# Tuning an antibody Fv against small ubiquitin-related modifier

Our target was small ubiquitin-related modifier (SUMO), from Ecdysozoa.

Target sequence: MADDQKPDAGDAGSEYIKLKVVGQDSNEIHFRVKMTTQMGKLKKSYSERVGVPVTSLRFLFDGRRINDDETPKQLEMENDDVIEVYQEQTGGN

Starting Fv, numbered sequentially along each chain: VH: EVTLKESGPALVKPTQTLTLTCTFSGFSLSAAGMILGWIRQPPGKALEWLANIDRKDRKYYNPSLKNRLTISKDTSKNQVVLTMTNMDPVDTATYYCARRADPPSYVWGQGTMVTVSS VL: DIQMTQSPSSLSASVGDRVTITCLASEDINGLFAWYQQKPGKAPKLLIYAAFNLASGVPSRFSGSGSGTDYTLTISSLQPEDFATYYCQQFFSLLWTFGGGTKVEIK

This is the structural model for those sequences.
Amino acid sequence: MADDQKPDAGDAGSEYIKLKVVGQDSNEIHFRVKMTTQMGKLKKSYSERVGVPVTSLRFLFDGRRINDDETPKQLEMENDDVIEVYQEQTGGN
Amino acid sequence: EVTLKESGPALVKPTQTLTLTCTFSGFSLSAAGMILGWIRQPPGKALEWLANIDRKDRKYYNPSLKNRLTISKDTSKNQVVLTMTNMDPVDTATYYCARRADPPSYVWGQGTMVTVSS
Amino acid sequence: DIQMTQSPSSLSASVGDRVTITCLASEDINGLFAWYQQKPGKAPKLLIYAAFNLASGVPSRFSGSGSGTDYTLTISSLQPEDFATYYCQQFFSLLWTFGGGTKVEIK
Repeated sequence: MADDQKPDAGDAGSEYIKLKVVGQDSNEIHFRVKMTTQMGKLKKSYSERVGVPVTSLRFLFDGRRINDDETPKQLEMENDDVIEVYQEQTGGN
Repeated sequence: EVTLKESGPALVKPTQTLTLTCTFSGFSLSAAGMILGWIRQPPGKALEWLANIDRKDRKYYNPSLKNRLTISKDTSKNQVVLTMTNMDPVDTATYYCARRADPPSYVWGQGTMVTVSS
Repeated sequence: DIQMTQSPSSLSASVGDRVTITCLASEDINGLFAWYQQKPGKAPKLLIYAAFNLASGVPSRFSGSGSGTDYTLTISSLQPEDFATYYCQQFFSLLWTFGGGTKVEIK
């Protein structure tokens, strides 16, 4: 299953952008996603890389929460845009 | 160092339009996650949010005041401007501008007191 | 929009007391809110953001807890400099809303 089966590399039709995902400790992980990729996929990939459950993470773009079914196109994201990530601490206190 | 300073008239007559300017330094309006907002506080009362503007010039207004408010930015002057029409004595308050970028980098100006009276 | 209901509106306490302040949101805000401290004549100062995170320079006697719609600010041992008004504010939505405030006064 190759998601690069489209032969439009370097064409305006590629619709890939780089997104920077920044944790509160200033660690930065970069992702390349299609403009049509559902953001739940990015969230899951991030959670796997940092080793915490995706449900314990909160993702913000420009001050608003990112929903799993939203896409970079719907959120009006551009190359090099930044996503803030907050880790929920279970149990409170 | 990030700073914000509100400026505008201290006294406004009823029905006049208030124009407030937030002049800032130490950050860019185009930075990721950048939001600048206006909040007011009547004497002895709670904080009330008025409007936000983000780095992509998207604008958000308090629904109860939406028809009286306009927010804009001037990147060349490092300014964000709030206009509020048809001022009334109940609008007497301290007006703050504030910035959100990365928590904990919420920064507030010192505020400017606006009195509305004849 | 999202309503923030803060209680109590005021309280009296002594130095050394444990103080709790509650903020209820009209819908699940998923921990995306902040606590502020405001002293007379001053702008609000951020204490806690995103439910649990102490802002830089905030003493460890301040803590946040809660989830969903119910959130609590706790001061474990009240100090003289803590007599102030406290506000919660949600940032789950770009239409920010504040709680009505809690004035903490010396007994």

All the structures and binding effects that follow were computed, not measured.

## 1. VH K56R

We began in CDR-H2 with VH K56R, which ranked lower than the starting design, our first template. Arginine kept the positive charge of lysine but spread it over a broader, flatter group. Neither antibody could be placed reliably on the target, so no contact explained the difference, and Lys56 stayed in VH.

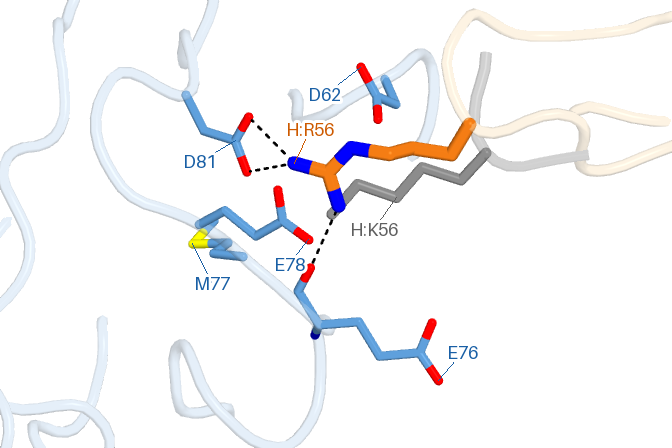
VH K56R, with the old side chain in gray, the new one in orange, and target residues including Asp62, Glu76, Glu78 and Asp81 in blue. Throughout, dashed lines are the polar contacts of just the one model drawn; the text follows the consensus of the predictions, so the two can differ.

## 2. VH R55H

Next door, VH R55H had a negative predicted effect. This CDR-H2 mutation traded a long, positive side chain for a shorter, mostly neutral ring. The charge may have mattered, but with the binding geometry uncertain before and after, that was only a guess. The template was unchanged.

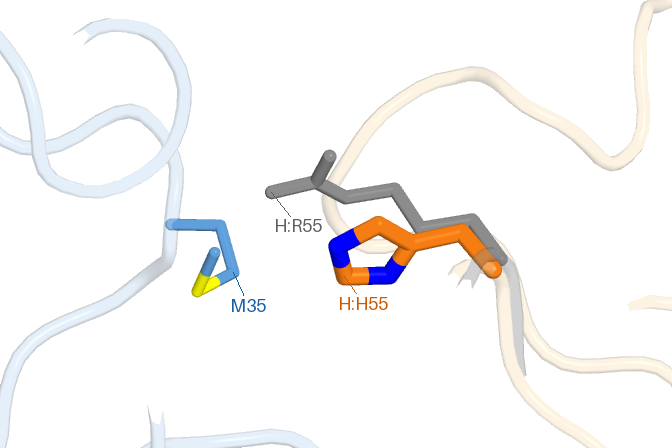
VH R55H with target Met35, the old binder overlaid on the new pose.

## 3. VL F92K

Over in CDR-L3, VL F92K was expected to hurt binding. An aromatic ring gave way to a flexible, charged chain, which is generally harder to bury. Again there was no trustworthy pose against which to check that idea, and VL Phe92 was retained.

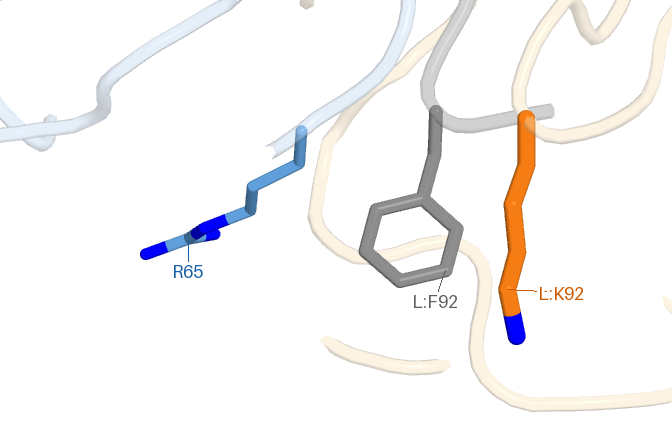
VL F92K, shown with target Arg65.

## 4. VH G33L

With VH G33L, in CDR-H1, predicted affinity was lower. Leucine added a branched hydrophobic group where there had been no side chain, and it allows fewer backbone conformations than glycine. The models were too uncertain to implicate either property, and the mutation was dropped.

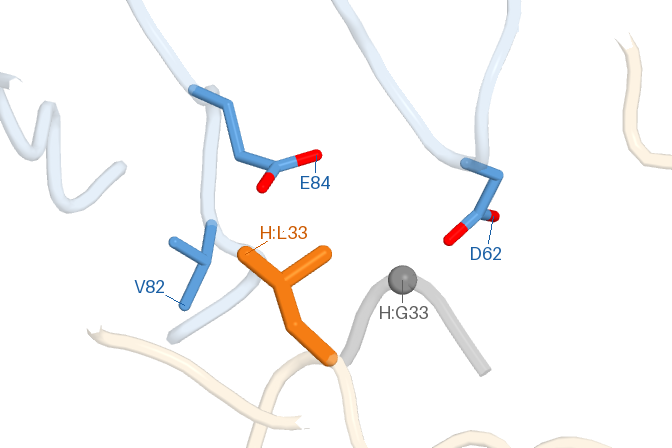
VH G33L, shown with target Asp62, Val82 and Glu84.

## 5. VH A101Y

What about CDR-H3? VH A101Y ranked lower than the template. A methyl group became a large phenolic ring, capable of both packing and hydrogen bonding, but the antibody still had no well-defined position on the target. The cause remained open, and we stayed with the starting sequence.

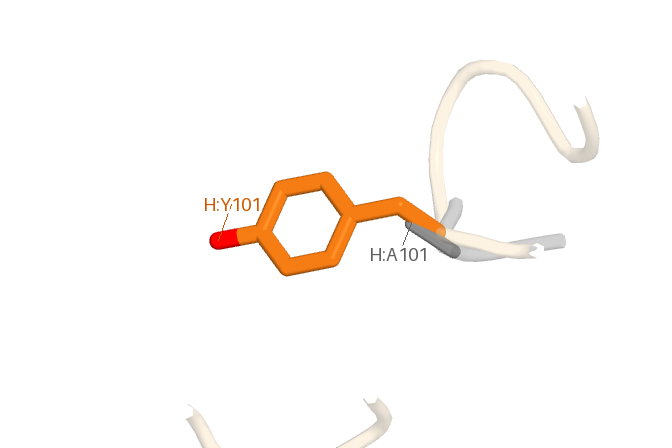
VH A101Y, with no target residue near enough to be drawn.

## 6. VL N53D

For VL N53D, in CDR-L2, the predicted effect was negative. Asparagine and aspartate are nearly the same shape, so this mainly replaced a hydrogen-bond donor with a negative charge. Without a dependable complex, neither change could be tied to a target residue. VL Asn53 remained.

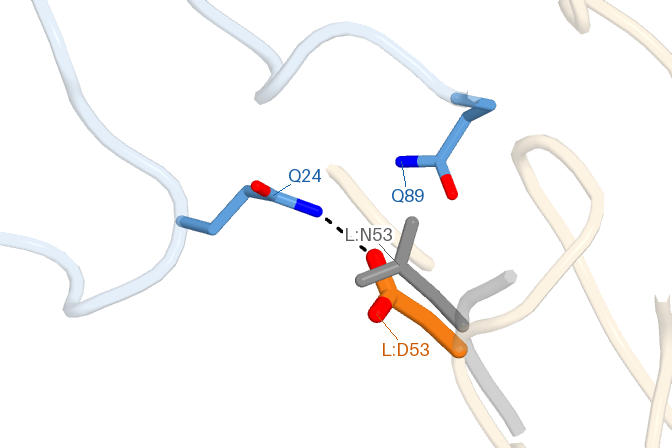
VL N53D, shown with target Gln24 and Gln89.

## 7. VL N30G

Then came VL N30G, in CDR-L1, and predicted affinity was far higher. For the first time the Fv took up a well-defined pose, in which the backbone of VL Gly30 hydrogen-bonded to Arg58, on a strand of the target.

Why might removing a side chain help? Glycine takes up the least room of any residue and tolerates unusual backbone angles, so it plausibly let the loop settle against the target in a way asparagine could not. This variant became the template.

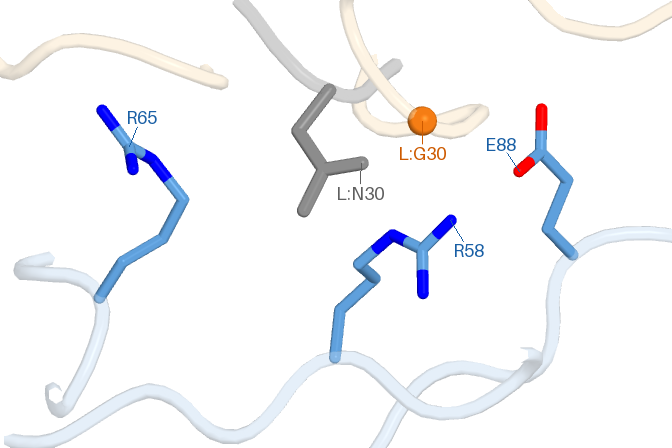
VL N30G, shown with target Arg58, Arg65 and Glu88.

## 8. VH R100Y

Back in CDR-H3, VH R100Y ranked far lower. In the template, VH Arg100 formed a salt bridge with target Glu84 and a hydrogen bond to target Tyr86, both strand residues. With tyrosine in its place, the pose as a whole became unreliable. A neutral ring cannot form that salt bridge, which suggested that the arginine helped anchor the complex. We kept it.

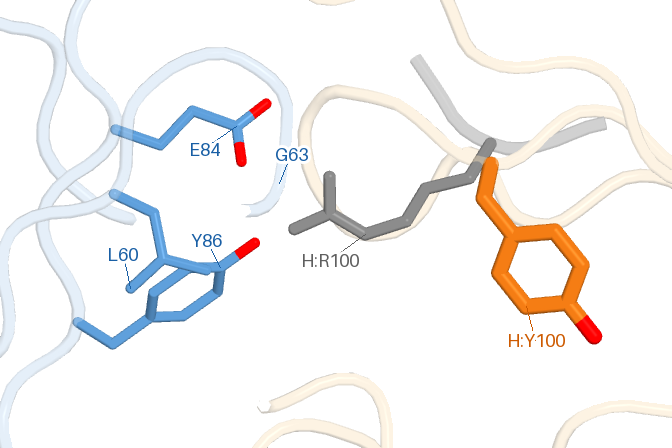
VH R100Y, shown with target Leu60, Gly63, Glu84 and Tyr86.

## 9. VH G33H

VH G33H left predicted affinity about the same. The backbone hydrogen bond from this CDR-H1 position to target Asp62 survived, and the new ring rested against target Val82. Meanwhile, VH Ala32 lost its own contact with that valine, and packing against target Tyr86 passed from VH Pro104 to VH Pro103.

Contacts seemed to have been exchanged with no net gain, and the template kept its glycine. Leucine had ranked lower here, but on a different template, so we could not conclude that the position simply excluded bulk.

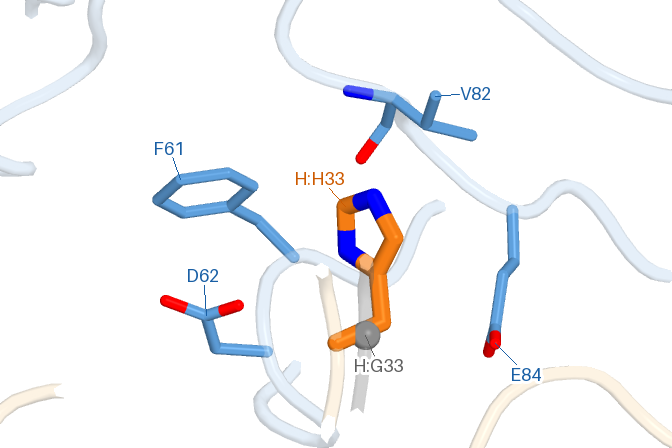
VH G33H, shown with target Phe61, Asp62, Val82 and Glu84.

## 10. VL F91N

With VL F91N, in CDR-L3, the modelled interface deteriorated sharply. The phenylalanine had lain against target Leu60 and Tyr86, whereas asparagine only grazed target Gly63. Target Tyr86 also lost its hydrogen bond from VH Arg100 and its packing with VL Leu32.

A small polar amide was probably a poor substitute for a ring on this hydrophobic patch. A close approach of like charges, VL Asp28 and target Glu88, disappeared too, but evidently did not compensate. The mutation was not carried forward.

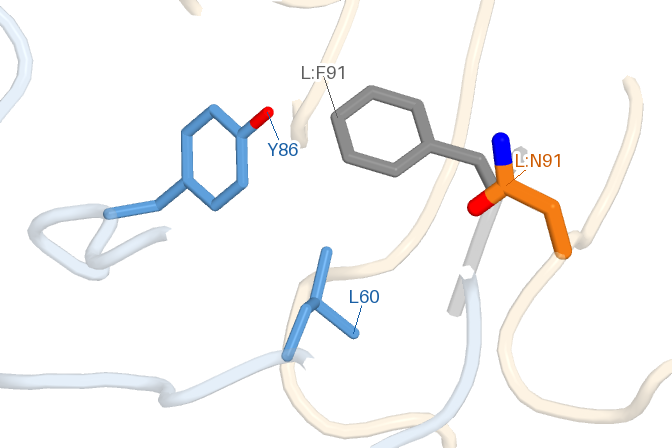
VL F91N, shown with target Leu60 and Tyr86.

## 11. VH D102L

VH D102L, in CDR-H3, was expected to help binding. The aspartate had packed against target Val82 and Glu84, which put its negative charge beside that of the glutamate. Leucine touched the same two residues without the charge.

The likely benefit was relief of repulsion, perhaps together with a better hydrophobic match for the valine. Notice that the partners stayed the same and only the chemistry changed. The template now carried VL N30G + VH D102L.

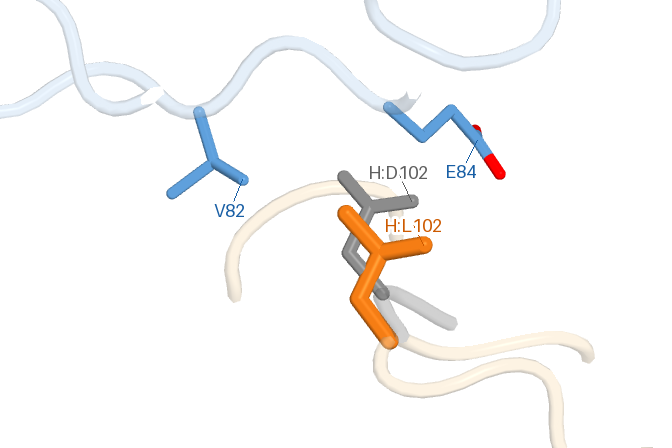
VH D102L, shown with target Val82 and Glu84.

## 12. VL G30D

We returned to CDR-L1 with VL G30D, and predicted affinity was much lower. Locally, the aspartate looked attractive: it kept the backbone hydrogen bond to target Arg58 and added packing and a salt bridge with it. But it also sat near the negative charge of target Glu88.

That glutamate lost its packing with VL Ser67 and its hydrogen bond to the backbone of VL Gly68, although it was also no longer close to VL Asp28. The new salt bridge apparently could not pay for the disturbance. Since neutral asparagine had also ranked far below glycine, size or backbone freedom probably mattered as well as charge. VL Gly30 stayed.

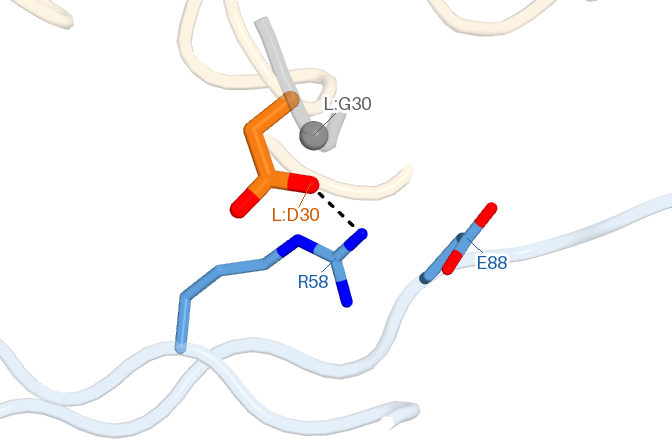
VL G30D, shown with target Arg58 and Glu88.

## 13. VL F92M

VL F92M, in CDR-L3, had a negative predicted effect. Phenylalanine had packed against Arg65, in a target loop, while its backbone hydrogen-bonded to the same residue. Methionine preserved the packing but lost the bond. A flat, rigid ring may have positioned the arginine better than a flexible chain could, a reading that also fitted the earlier lysine result. The template stood.

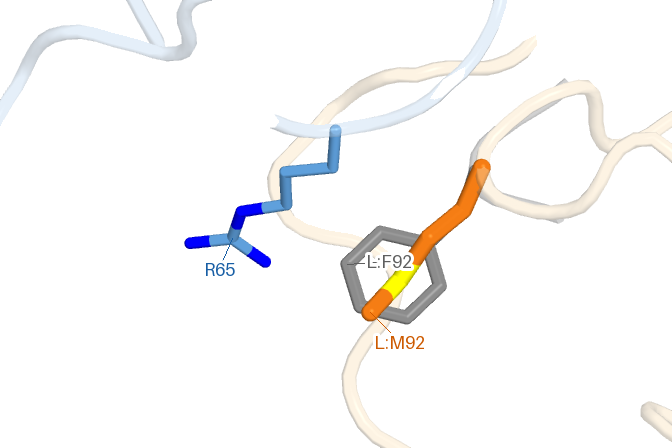
VL F92M, shown with target Arg65.

## 14. VH R55E

The charge reversal VH R55E, in CDR-H2, ranked far lower. Arginine had rested against target Asp62 and formed salt bridges with both it and target Asp81. Glutamate merely brushed target Val82, and the pose shifted.

In the new arrangement, VH Lys56 and VH Arg58 paired with target Asp81, the lysine hydrogen-bonded to the backbone of target Asn79, and VL Asp28 no longer lay near target Glu88. However, VH Ala32 and VH Leu102 both came off target Val82. Taken with the histidine result, this suggested that the target's acidic loops favored a positive charge here, and VH Arg55 was kept.

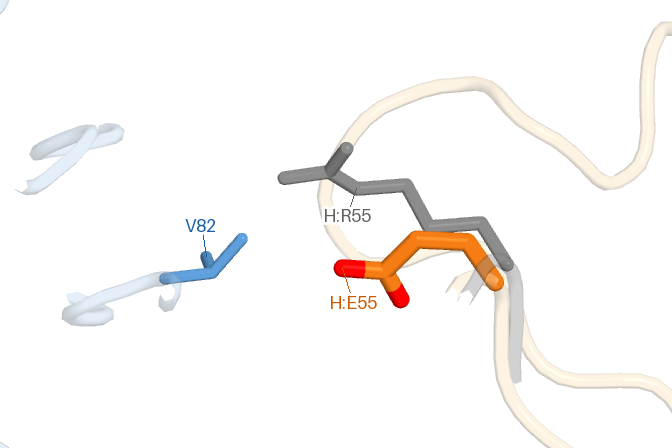
VH R55E with target Val82, the old binder overlaid on the new pose.

## 15. VL F33L

With VL F33L, in CDR-L1, predicted affinity was higher. Neither phenylalanine nor leucine touched the target consistently, so contacts did not explain the gain. The smaller hydrophobic side chain may have adjusted the packing beneath the loop bearing VL Gly30 and Leu32, though that was speculation. The mutation joined the template.

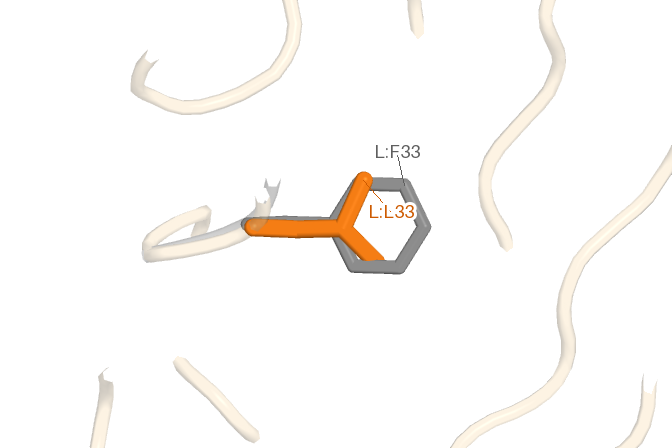
VL F33L, with no target residue near enough to be drawn.

## What the predictions favored

The best design overall was VL N30G + VH D102L + VL F33L, which ranked far higher than the start and had a confidently modelled interface.

Its sequence: VH: EVTLKESGPALVKPTQTLTLTCTFSGFSLSAAGMILGWIRQPPGKALEWLANIDRKDRKYYNPSLKNRLTISKDTSKNQVVLTMTNMDPVDTATYYCARRALPPSYVWGQGTMVTVSS VL: DIQMTQSPSSLSASVGDRVTITCLASEDIGGLLAWYQQKPGKAPKLLIYAAFNLASGVPSRFSGSGSGTDYTLTISSLQPEDFATYYCQQFFSLLWTFGGGTKVEIK

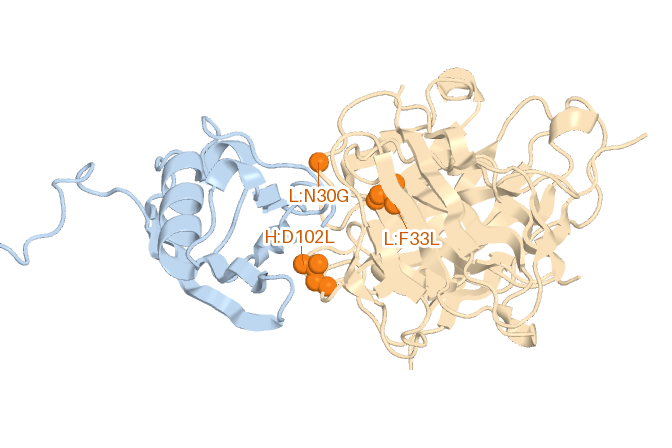
The whole final complex, with the target in pale blue, the binder in pale orange, and side chains that differ from the start as orange spheres.

So what did this target want? First, the predictions favored positive charges facing its acidic residues. VH Arg55 paired with target Asp62 and Asp81, and VH Arg100 with target Glu84. VH Lys56 reached target Glu78, while VH Arg58, which was never varied, reached target Asp62 and Glu76.

Second, they favored nonpolar side chains over the target's strands: VL Phe91 on target Leu60, and VH Leu102 on target Val82 and Glu84. Nearby, VL Leu32, Tyr49 and Ala50 joined VH Pro104 around target Tyr86. Against target Arg65, the ring of VL Phe92 was preferred to either flexible replacement.

Third, they favored glycine at VL position 30, with its backbone bonded to target Arg58, and leucine over phenylalanine at VL position 33, presumably for an indirect reason.

The things to avoid, by these predictions, were acidic side chains at VH positions 55 and 102 or VL positions 30 and 53, and the loss of the anchoring arginines or the CDR-L3 rings. Even a new salt bridge was a poor trade when it came with a neighboring like charge and cost contacts elsewhere.